The target was a Crp/Fnr family transcriptional regulator from an unclassified Acidovorax.

Target sequence: MVYDDINTHSLRSELSQERWFGGCSADLQDALLVHGRLRRLIDGEALYSREASAEHALFCVLEGAVCVGNTDAQGSPTLLVYLEPYHWFGELPLIDNLPRLHDAVSDGPSLVLSVPHSRLLKWLDHHPVHWRDFAKLSAMKLRVAYQVLGEAGPLLQRFARRLWLLAHGFGSRSDQPRLRLSLSQELMANMLGASRQSINSALQKLEQEGVIRQYYRGIEILDLEALRLMAGLNTPSKLVRERE

Starting minibinder sequence: GLSPAEEKEVRKFLSYAVDILSGIYEYAKEEGSPSKFYAFRQFLEVFKEDFGEEIYNRFMERFRKRFS

Folding the sequences together gives this model.
Amino acid sequence: MVYDDINTHSLRSELSQERWFGGCSADLQDALLVHGRLRRLIDGEALYSREASAEHALFCVLEGAVCVGNTDAQGSPTLLVYLEPYHWFGELPLIDNLPRLHDAVSDGPSLVLSVPHSRLLKWLDHHPVHWRDFAKLSAMKLRVAYQVLGEAGPLLQRFARRLWLLAHGFGSRSDQPRLRLSLSQELMANMLGASRQSINSALQKLEQEGVIRQYYRGIEILDLEALRLMAGLNTPSKLVRERE
Amino acid sequence: GLSPAEEKEVRKFLSYAVDILSGIYEYAKEEGSPSKFYAFRQFLEVFKEDFGEEIYNRFMERFRKRFS
Repeated sequence: MVYDDINTHSLRSELSQERWFGGCSADLQDALLVHGRLRRLIDGEALYSREASAEHALFCVLEGAVCVGNTDAQGSPTLLVYLEPYHWFGELPLIDNLPRLHDAVSDGPSLVLSVPHSRLLKWLDHHPVHWRDFAKLSAMKLRVAYQVLGEAGPLLQRFARRLWLLAHGFGSRSDQPRLRLSLSQELMANMLGASRQSINSALQKLEQEGVIRQYYRGIEILDLEALRLMAGLNTPSKLVRERE
Repeated sequence: GLSPAEEKEVRKFLSYAVDILSGIYEYAKEEGSPSKFYAFRQFLEVFKEDFGEEIYNRFMERFRKRFS
């Protein structure tokens, strides 16, 4: 829960650097913060499971990271996306009142802002123009899902695409990419369905081409445009059928 | 034009998108709420803006078949 007005004002300033929240009107920002509650997670703790009946909420990662994907019977994640600070997620059940599609599990200690859907639905009944802001959030997620679901091609291209998505926070940091990535090679391998050896080979190739630099605690992207080209990421018009 | 593999992935995406927006539409219908129908229209408009006219038209063709 949010218990401190000073923390609320500081939190707004930090969240406003994120494109979706920063682009929301002050009224919606206020509603999100006023109804928001803090939840601290330990490593491996489930934020939610796709089949649980707990009250739905909209979430924002504040510290740490959350893995969204499927889990096996032993609780080991198969990673679809890796959510980092100031990523908003969990909006789909707000809109369709259906069960969640995936599990969300903490990667290390995390802090998450939780905004109960019941509170948001009451607010939206009186402020229906703001449904468009949630539509925009969902459309960003659909675009990312298309890139993940529709990904074809050799491992190097798929890996470059995922590094590009990571740098941009899977859509949440479109304007301010992070060039230093510390996601483990094991998580990268899980995300791509590839061996760690294959990931390491892809990293070496990208380094040979001057696109990245490897160092003790991660990788640094040296040439984001080259990475984008290797990823095969053009315009959204890749979804548009062309006459030829 | 799209390769056969690209076309296959677009079809998978369209099926996914139809499932999502069908859920939104059905919820709006169940409640009969002007707010929820407005929400559905906003999702359609944003979808069209983000994915373009051609993808939107293919989506709408599939969507209408499900609800006709």

All structures and binding outcomes here were computed, not measured.

## Design 1

Isoleucine in place of Phe47, on the binder's second helix, was predicted to weaken binding greatly. The phenylalanine had rested against target Leu142, whereas isoleucine found no steady partner, probably for lack of reach. Binder Phe43 took up Leu142 but left target Ile95 and Phe134.

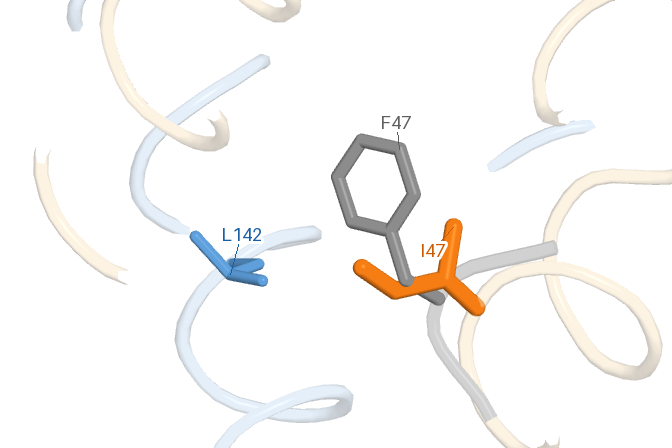
Isoleucine (new, orange) in place of Phe47 (old, gray), with target Leu142 (blue). Each close-up shows one of several predicted models, with close polar atoms joined by dashes; the text follows the consensus of the predictions, so the two can differ.

## Design 2

Leucine in place of Tyr27 and phenylalanine in place of Glu54 sharply weakened predicted binding. On the first helix, tyrosine had spanned target Ile95, Asp96 and Asn97; the smaller leucine kept only Asp96. Phe54, on the third helix, made no lasting contact. The lost ring was a likely cause, though neither edit was tried alone.

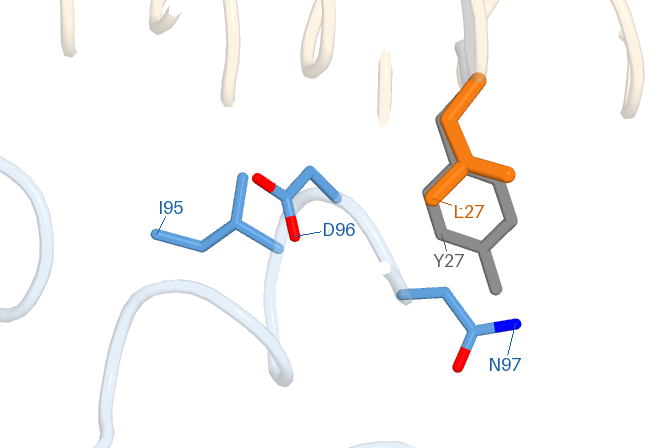
Leucine in place of Tyr27, with target Ile95, Asp96 and Asn97.

## Design 3

With leucine in place of Ala39 and tryptophan in place of Phe47, binding was predicted to be much weaker. The original second-helix residues had touched target Trp131 and Leu142, respectively. The variant could not be placed reliably on the target. Both edits added bulk, so either might have crowded the interface.

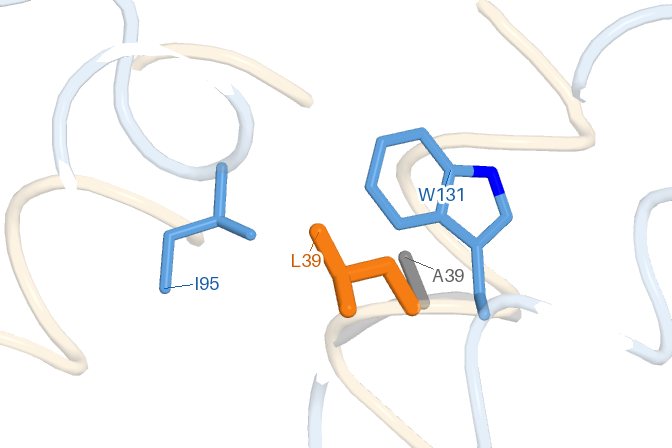
Leucine in place of Ala39, with target Ile95 and Trp131.

## Design 4

Methionine in place of Phe51, on the second helix, was predicted to weaken binding. The ring had lain against target Leu142, Arg143 and Leu239, while methionine retained only Arg143. Binder Ile55 also lost Leu239. A flexible chain apparently covered this patch less well than a broad, flat ring.

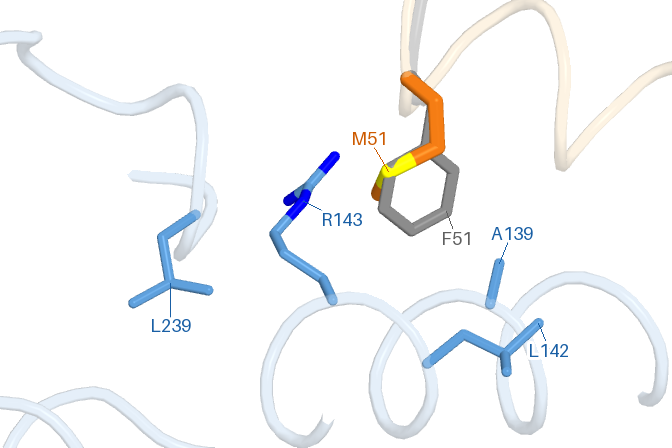
Methionine in place of Phe51, with target Leu142, Arg143 and Leu239.

## Design 5

Glutamine in place of Gly1 and arginine in place of Phe13 were predicted to weaken binding severely, and no dependable complex emerged. The terminal glycine had made no steady contact, but Phe13, on the first helix, had met target Leu142 and Tyr146. A charge on that hydrophobic surface seemed the likelier problem.

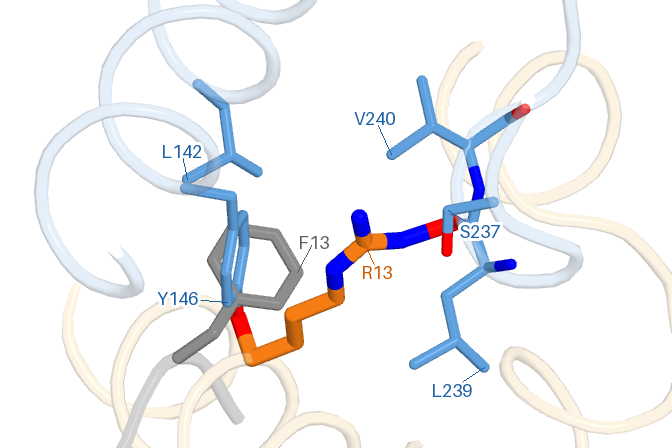
Arginine in place of Phe13, with target Leu142 and Tyr146.

## Design 6

This design had tryptophan in place of Tyr16 and valine in place of Glu45, and its predicted binding was far weaker. On the first helix, tryptophan kept the tyrosine's contacts with target Leu142 and Ala145. On the second, uncharged valine gave up a salt bridge to target Arg132, which also lost its hydrogen bond from binder Gln42. Those losses may have driven the result, though a cost from tryptophan could not be excluded.

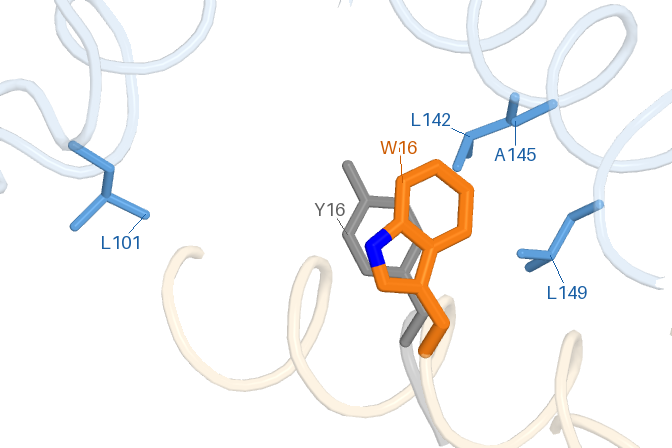
Tryptophan in place of Tyr16, with target Leu142 and Ala145.

## Design 7

Glutamine in place of Glu9 and asparagine in place of Phe13, both on the first helix, greatly weakened predicted binding. Glu9 had touched target Gly150, and Phe13 had covered target Leu142 and Tyr146. The variant's placement was too uncertain to read contacts from, but small, polar asparagine was plausibly a poor substitute for the ring.

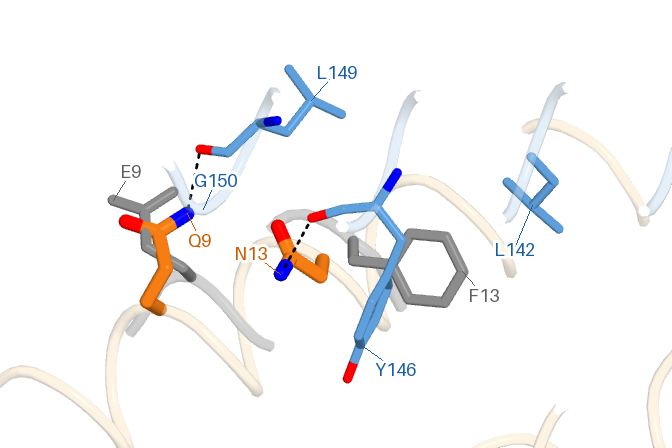
Glutamine in place of Glu9 and asparagine in place of Phe13, with target Leu142, Tyr146 and Gly150.

## Design 8

Histidine in place of Phe43 and isoleucine in place of Glu54 were predicted to strengthen binding, and this design replaced the starting sequence as the parent. On the second helix, histidine kept target Ile95 and Ala135 but no longer packed against Phe134 or Ser138. Ile54 had no steady partner, while binder Phe51 gained target Pro236. These contacts did not clearly explain the gain, and neither edit could be credited alone.

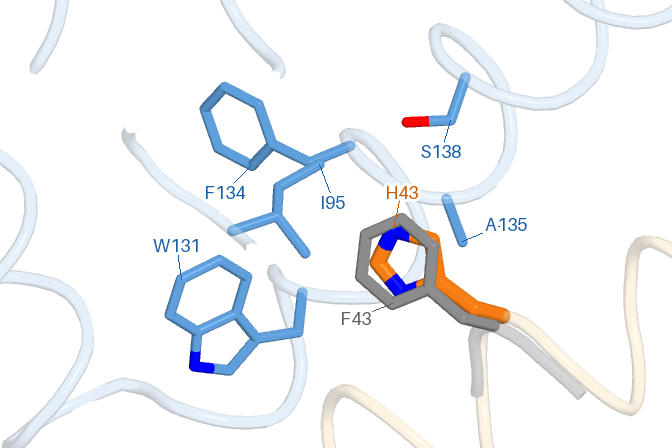
Histidine in place of Phe43, with target Ile95, Phe134, Ala135 and Ser138.

## Design 9

Tyrosine in place of Phe13 left predicted binding much weaker than the parent's. The ring stayed on target Tyr146 but traded Leu142 for Leu149. Only a hydroxyl had been added, suggesting that this hydrophobic site had little tolerance for extra length or polarity.

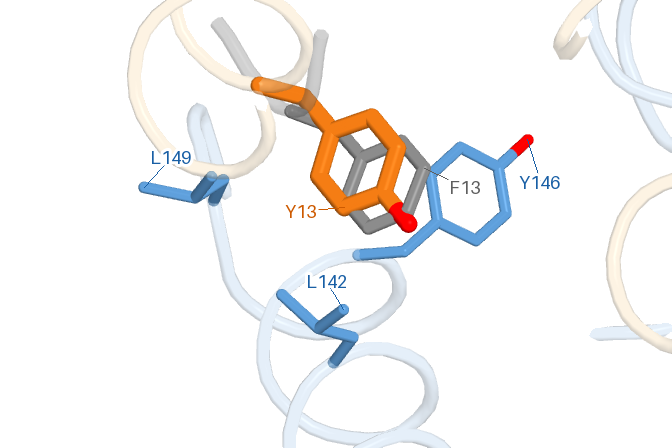
Tyrosine in place of Phe13, with target Leu142, Tyr146 and Leu149.

## Design 10

Glutamine in place of Lys36, on the second helix, was predicted to weaken binding sharply. Lysine had lain against target Trp131, and the variant had no reliable bound position. Lysine's long chain and positive charge can both favor an aromatic face, which may be why shorter, neutral glutamine fell short.

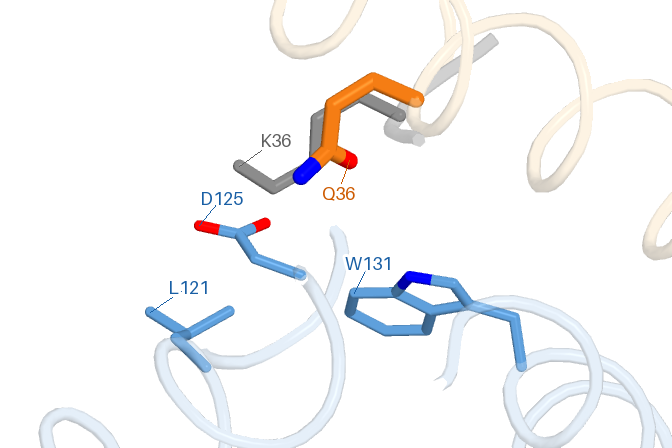
Glutamine in place of Lys36, overlaid on the parent's pose, with target Leu121, Asp125 and Trp131.

## Design 11

With methionine in place of Phe13 and leucine in place of Phe51, predicted binding weakened greatly. Met13 held target Tyr146 but lost Leu142, and Leu51 kept no steady hold on target Leu142, Arg143 or Pro236. New contacts elsewhere, including a hydrogen bond from binder Ser35 to target Asp125, apparently could not make up for the two rings.

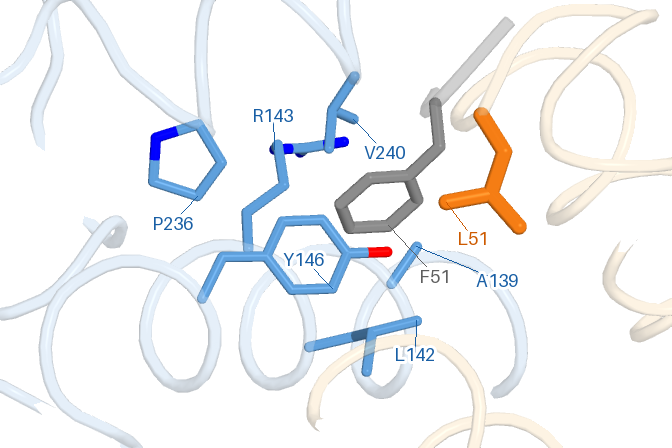
Leucine in place of Phe51, with target Leu142, Arg143 and Pro236.

## Design 12

Tyrosine in place of Leu2 and asparagine in place of Gly23 were predicted to weaken binding. In the binder's opening loop, leucine had grazed target Leu239, and tyrosine made no steady contact. On the first helix, asparagine pressed against target Asp96 and Leu98, which glycine had only brushed. That gain was perhaps outweighed as binder Glu9 lost a hydrogen bond to target Asn234 and binder Phe51 left target Pro236.

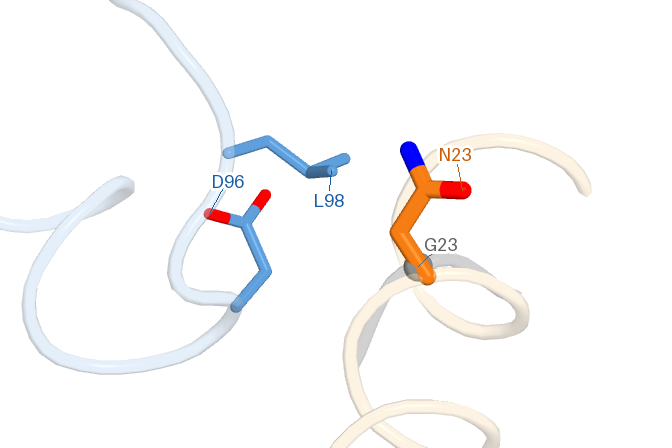
Asparagine in place of Gly23, with target Asp96 and Leu98.

## Design 13

Glutamate in place of Asp50, on the second helix, strengthened predicted binding and was carried into the new parent. It preserved the salt bridge to target Arg143 and added packing against target Ala139. The extra methylene probably let the side chain settle on the surface while still reaching the charge.

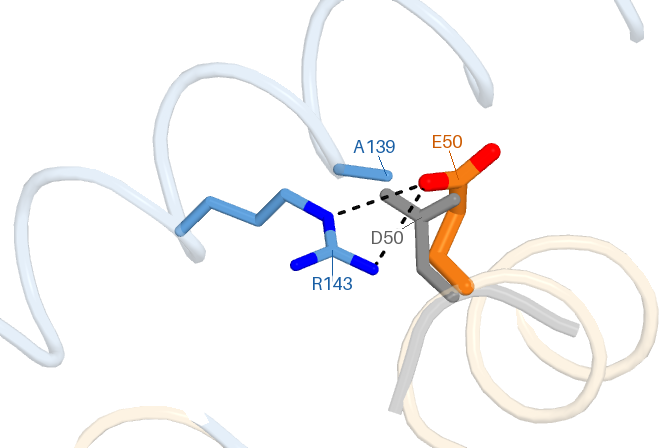
Glutamate in place of Asp50, with target Ala139 and Arg143.

## Design 14

Asparagine in place of Phe13 and arginine in place of Tyr16 made predicted binding far weaker. Asn13 kept only target Tyr146, and Arg16 only target Leu149. Both positions lost target Leu142, and position 16 also lost Ala145, consistent with polar side chains suiting this hydrophobic stretch poorly.

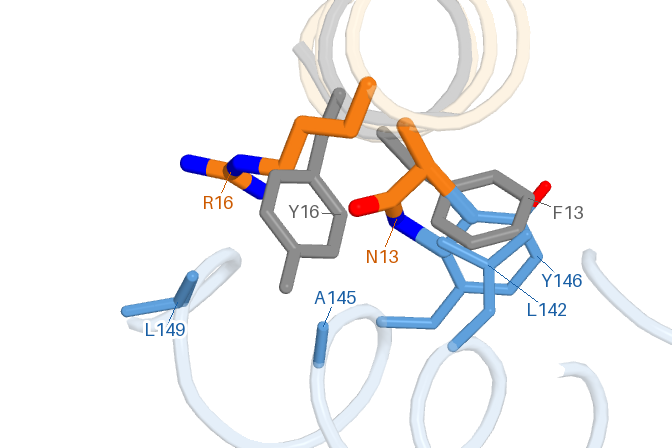
Asparagine in place of Phe13 and arginine in place of Tyr16, with target Leu142, Ala145, Tyr146 and Leu149.

## Design 15

Arginine in place of Gln42, on the second helix, was predicted to weaken binding severely. The new side chain still touched target Arg132 and also reached Trp131, but glutamine's hydrogen bond to Arg132 was gone. Exchanging a hydrogen-bond acceptor for a like charge probably cost more than the packing returned.

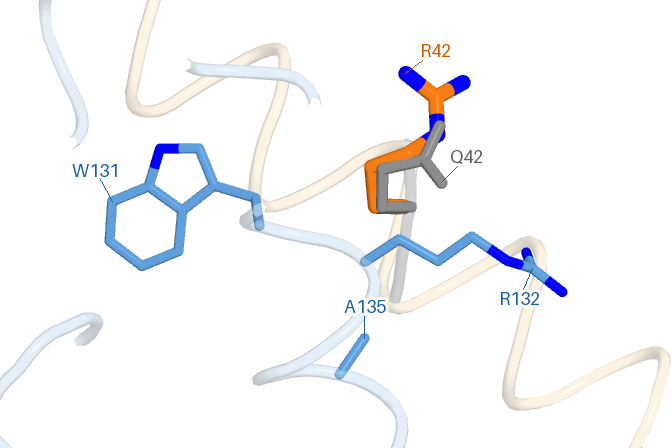
Arginine in place of Gln42, with target Trp131 and Arg132.

## Design 16

With histidine in place of Phe51, binding was predicted to be much weaker. Phenylalanine had packed against target Leu142 and Arg143, whereas histidine only skimmed Arg143 and Ser237. Binder Val10 and Glu50 also lost target Tyr146 and Ala139, respectively. The site seemed to need a larger, more hydrophobic ring.

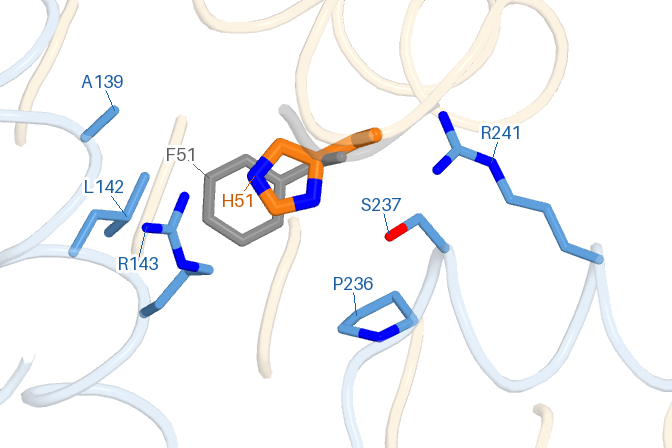
Histidine in place of Phe51, with target Leu142, Arg143 and Ser237.

## Design 17

Glutamine in place of Glu9 was predicted to strengthen binding, and the edit was kept. Glutamine maintained the hydrogen bond to target Asn234 and exchanged contact with target Gly150 for a hydrogen bond to the backbone of target Gln147. An amide can donate hydrogen bonds where a carboxylate cannot, which may explain the gain. This also pointed to Asn13 as the liability in design 7, although the parent differed.

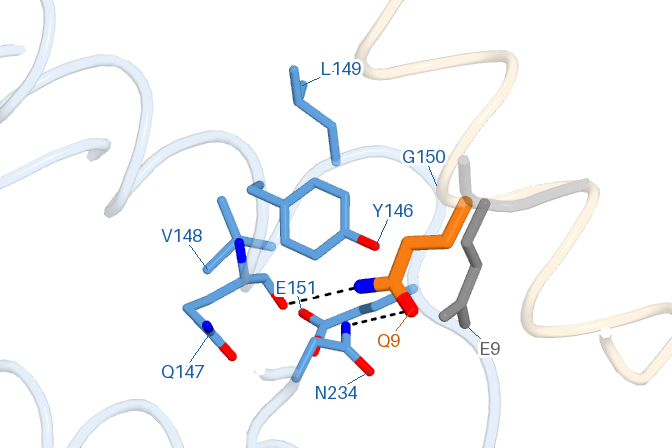
Glutamine in place of Glu9, with target Gln147, Gly150 and Asn234.

## Final design

Design 17 was the best overall, with predicted binding far stronger than the start's. It carried glutamine in place of Glu9, histidine in place of Phe43, glutamate in place of Asp50 and isoleucine in place of Glu54.

Final sequence: GLSPAEEKQVRKFLSYAVDILSGIYEYAKEEGSPSKFYAFRQHLEVFKEEFGEIIYNRFMERFRKRFS

In this confidently modelled interface, binder His43 formed a hydrogen bond to target Ser138, and binder Ile54 lay against target Val240.

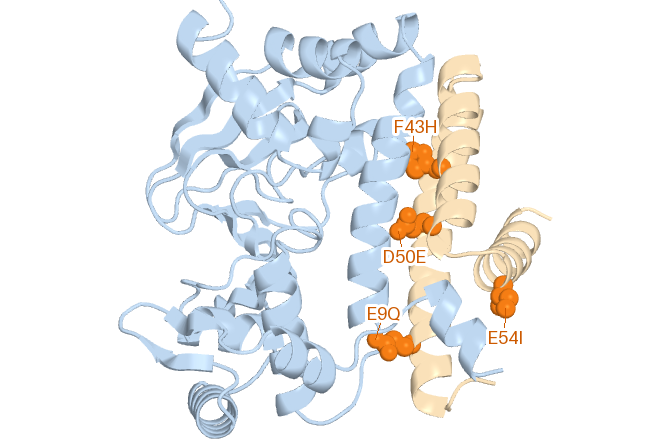
The final complex, with the target pale blue, the binder pale orange and side chains that differ from the start as orange spheres.

## What the predictions favored

The predictions favored an aromatic cluster of binder Phe13, Tyr16, Phe47 and Phe51 around target Leu142. Single edits supported phenylalanine at 13, 47 and 51, where even tyrosine, isoleucine and methionine, respectively, fared worse. Lysine was preferred to glutamine at 36, against target Trp131. Support for binder Tyr16, Tyr27 and the small Ala39 came only from paired edits.

The target's arginines were best met by acids or hydrogen-bond acceptors: binder Gln42, Glu45 and Glu49 at Arg132, and glutamate over aspartate at position 50 for Arg143. Glutamine was favored at 9, and His43 and Ile54 as a pair. The changes to avoid were shrinking the rings around target Leu142 or making them more polar, and removing a polar partner of target Arg132 or setting a positive charge beside it.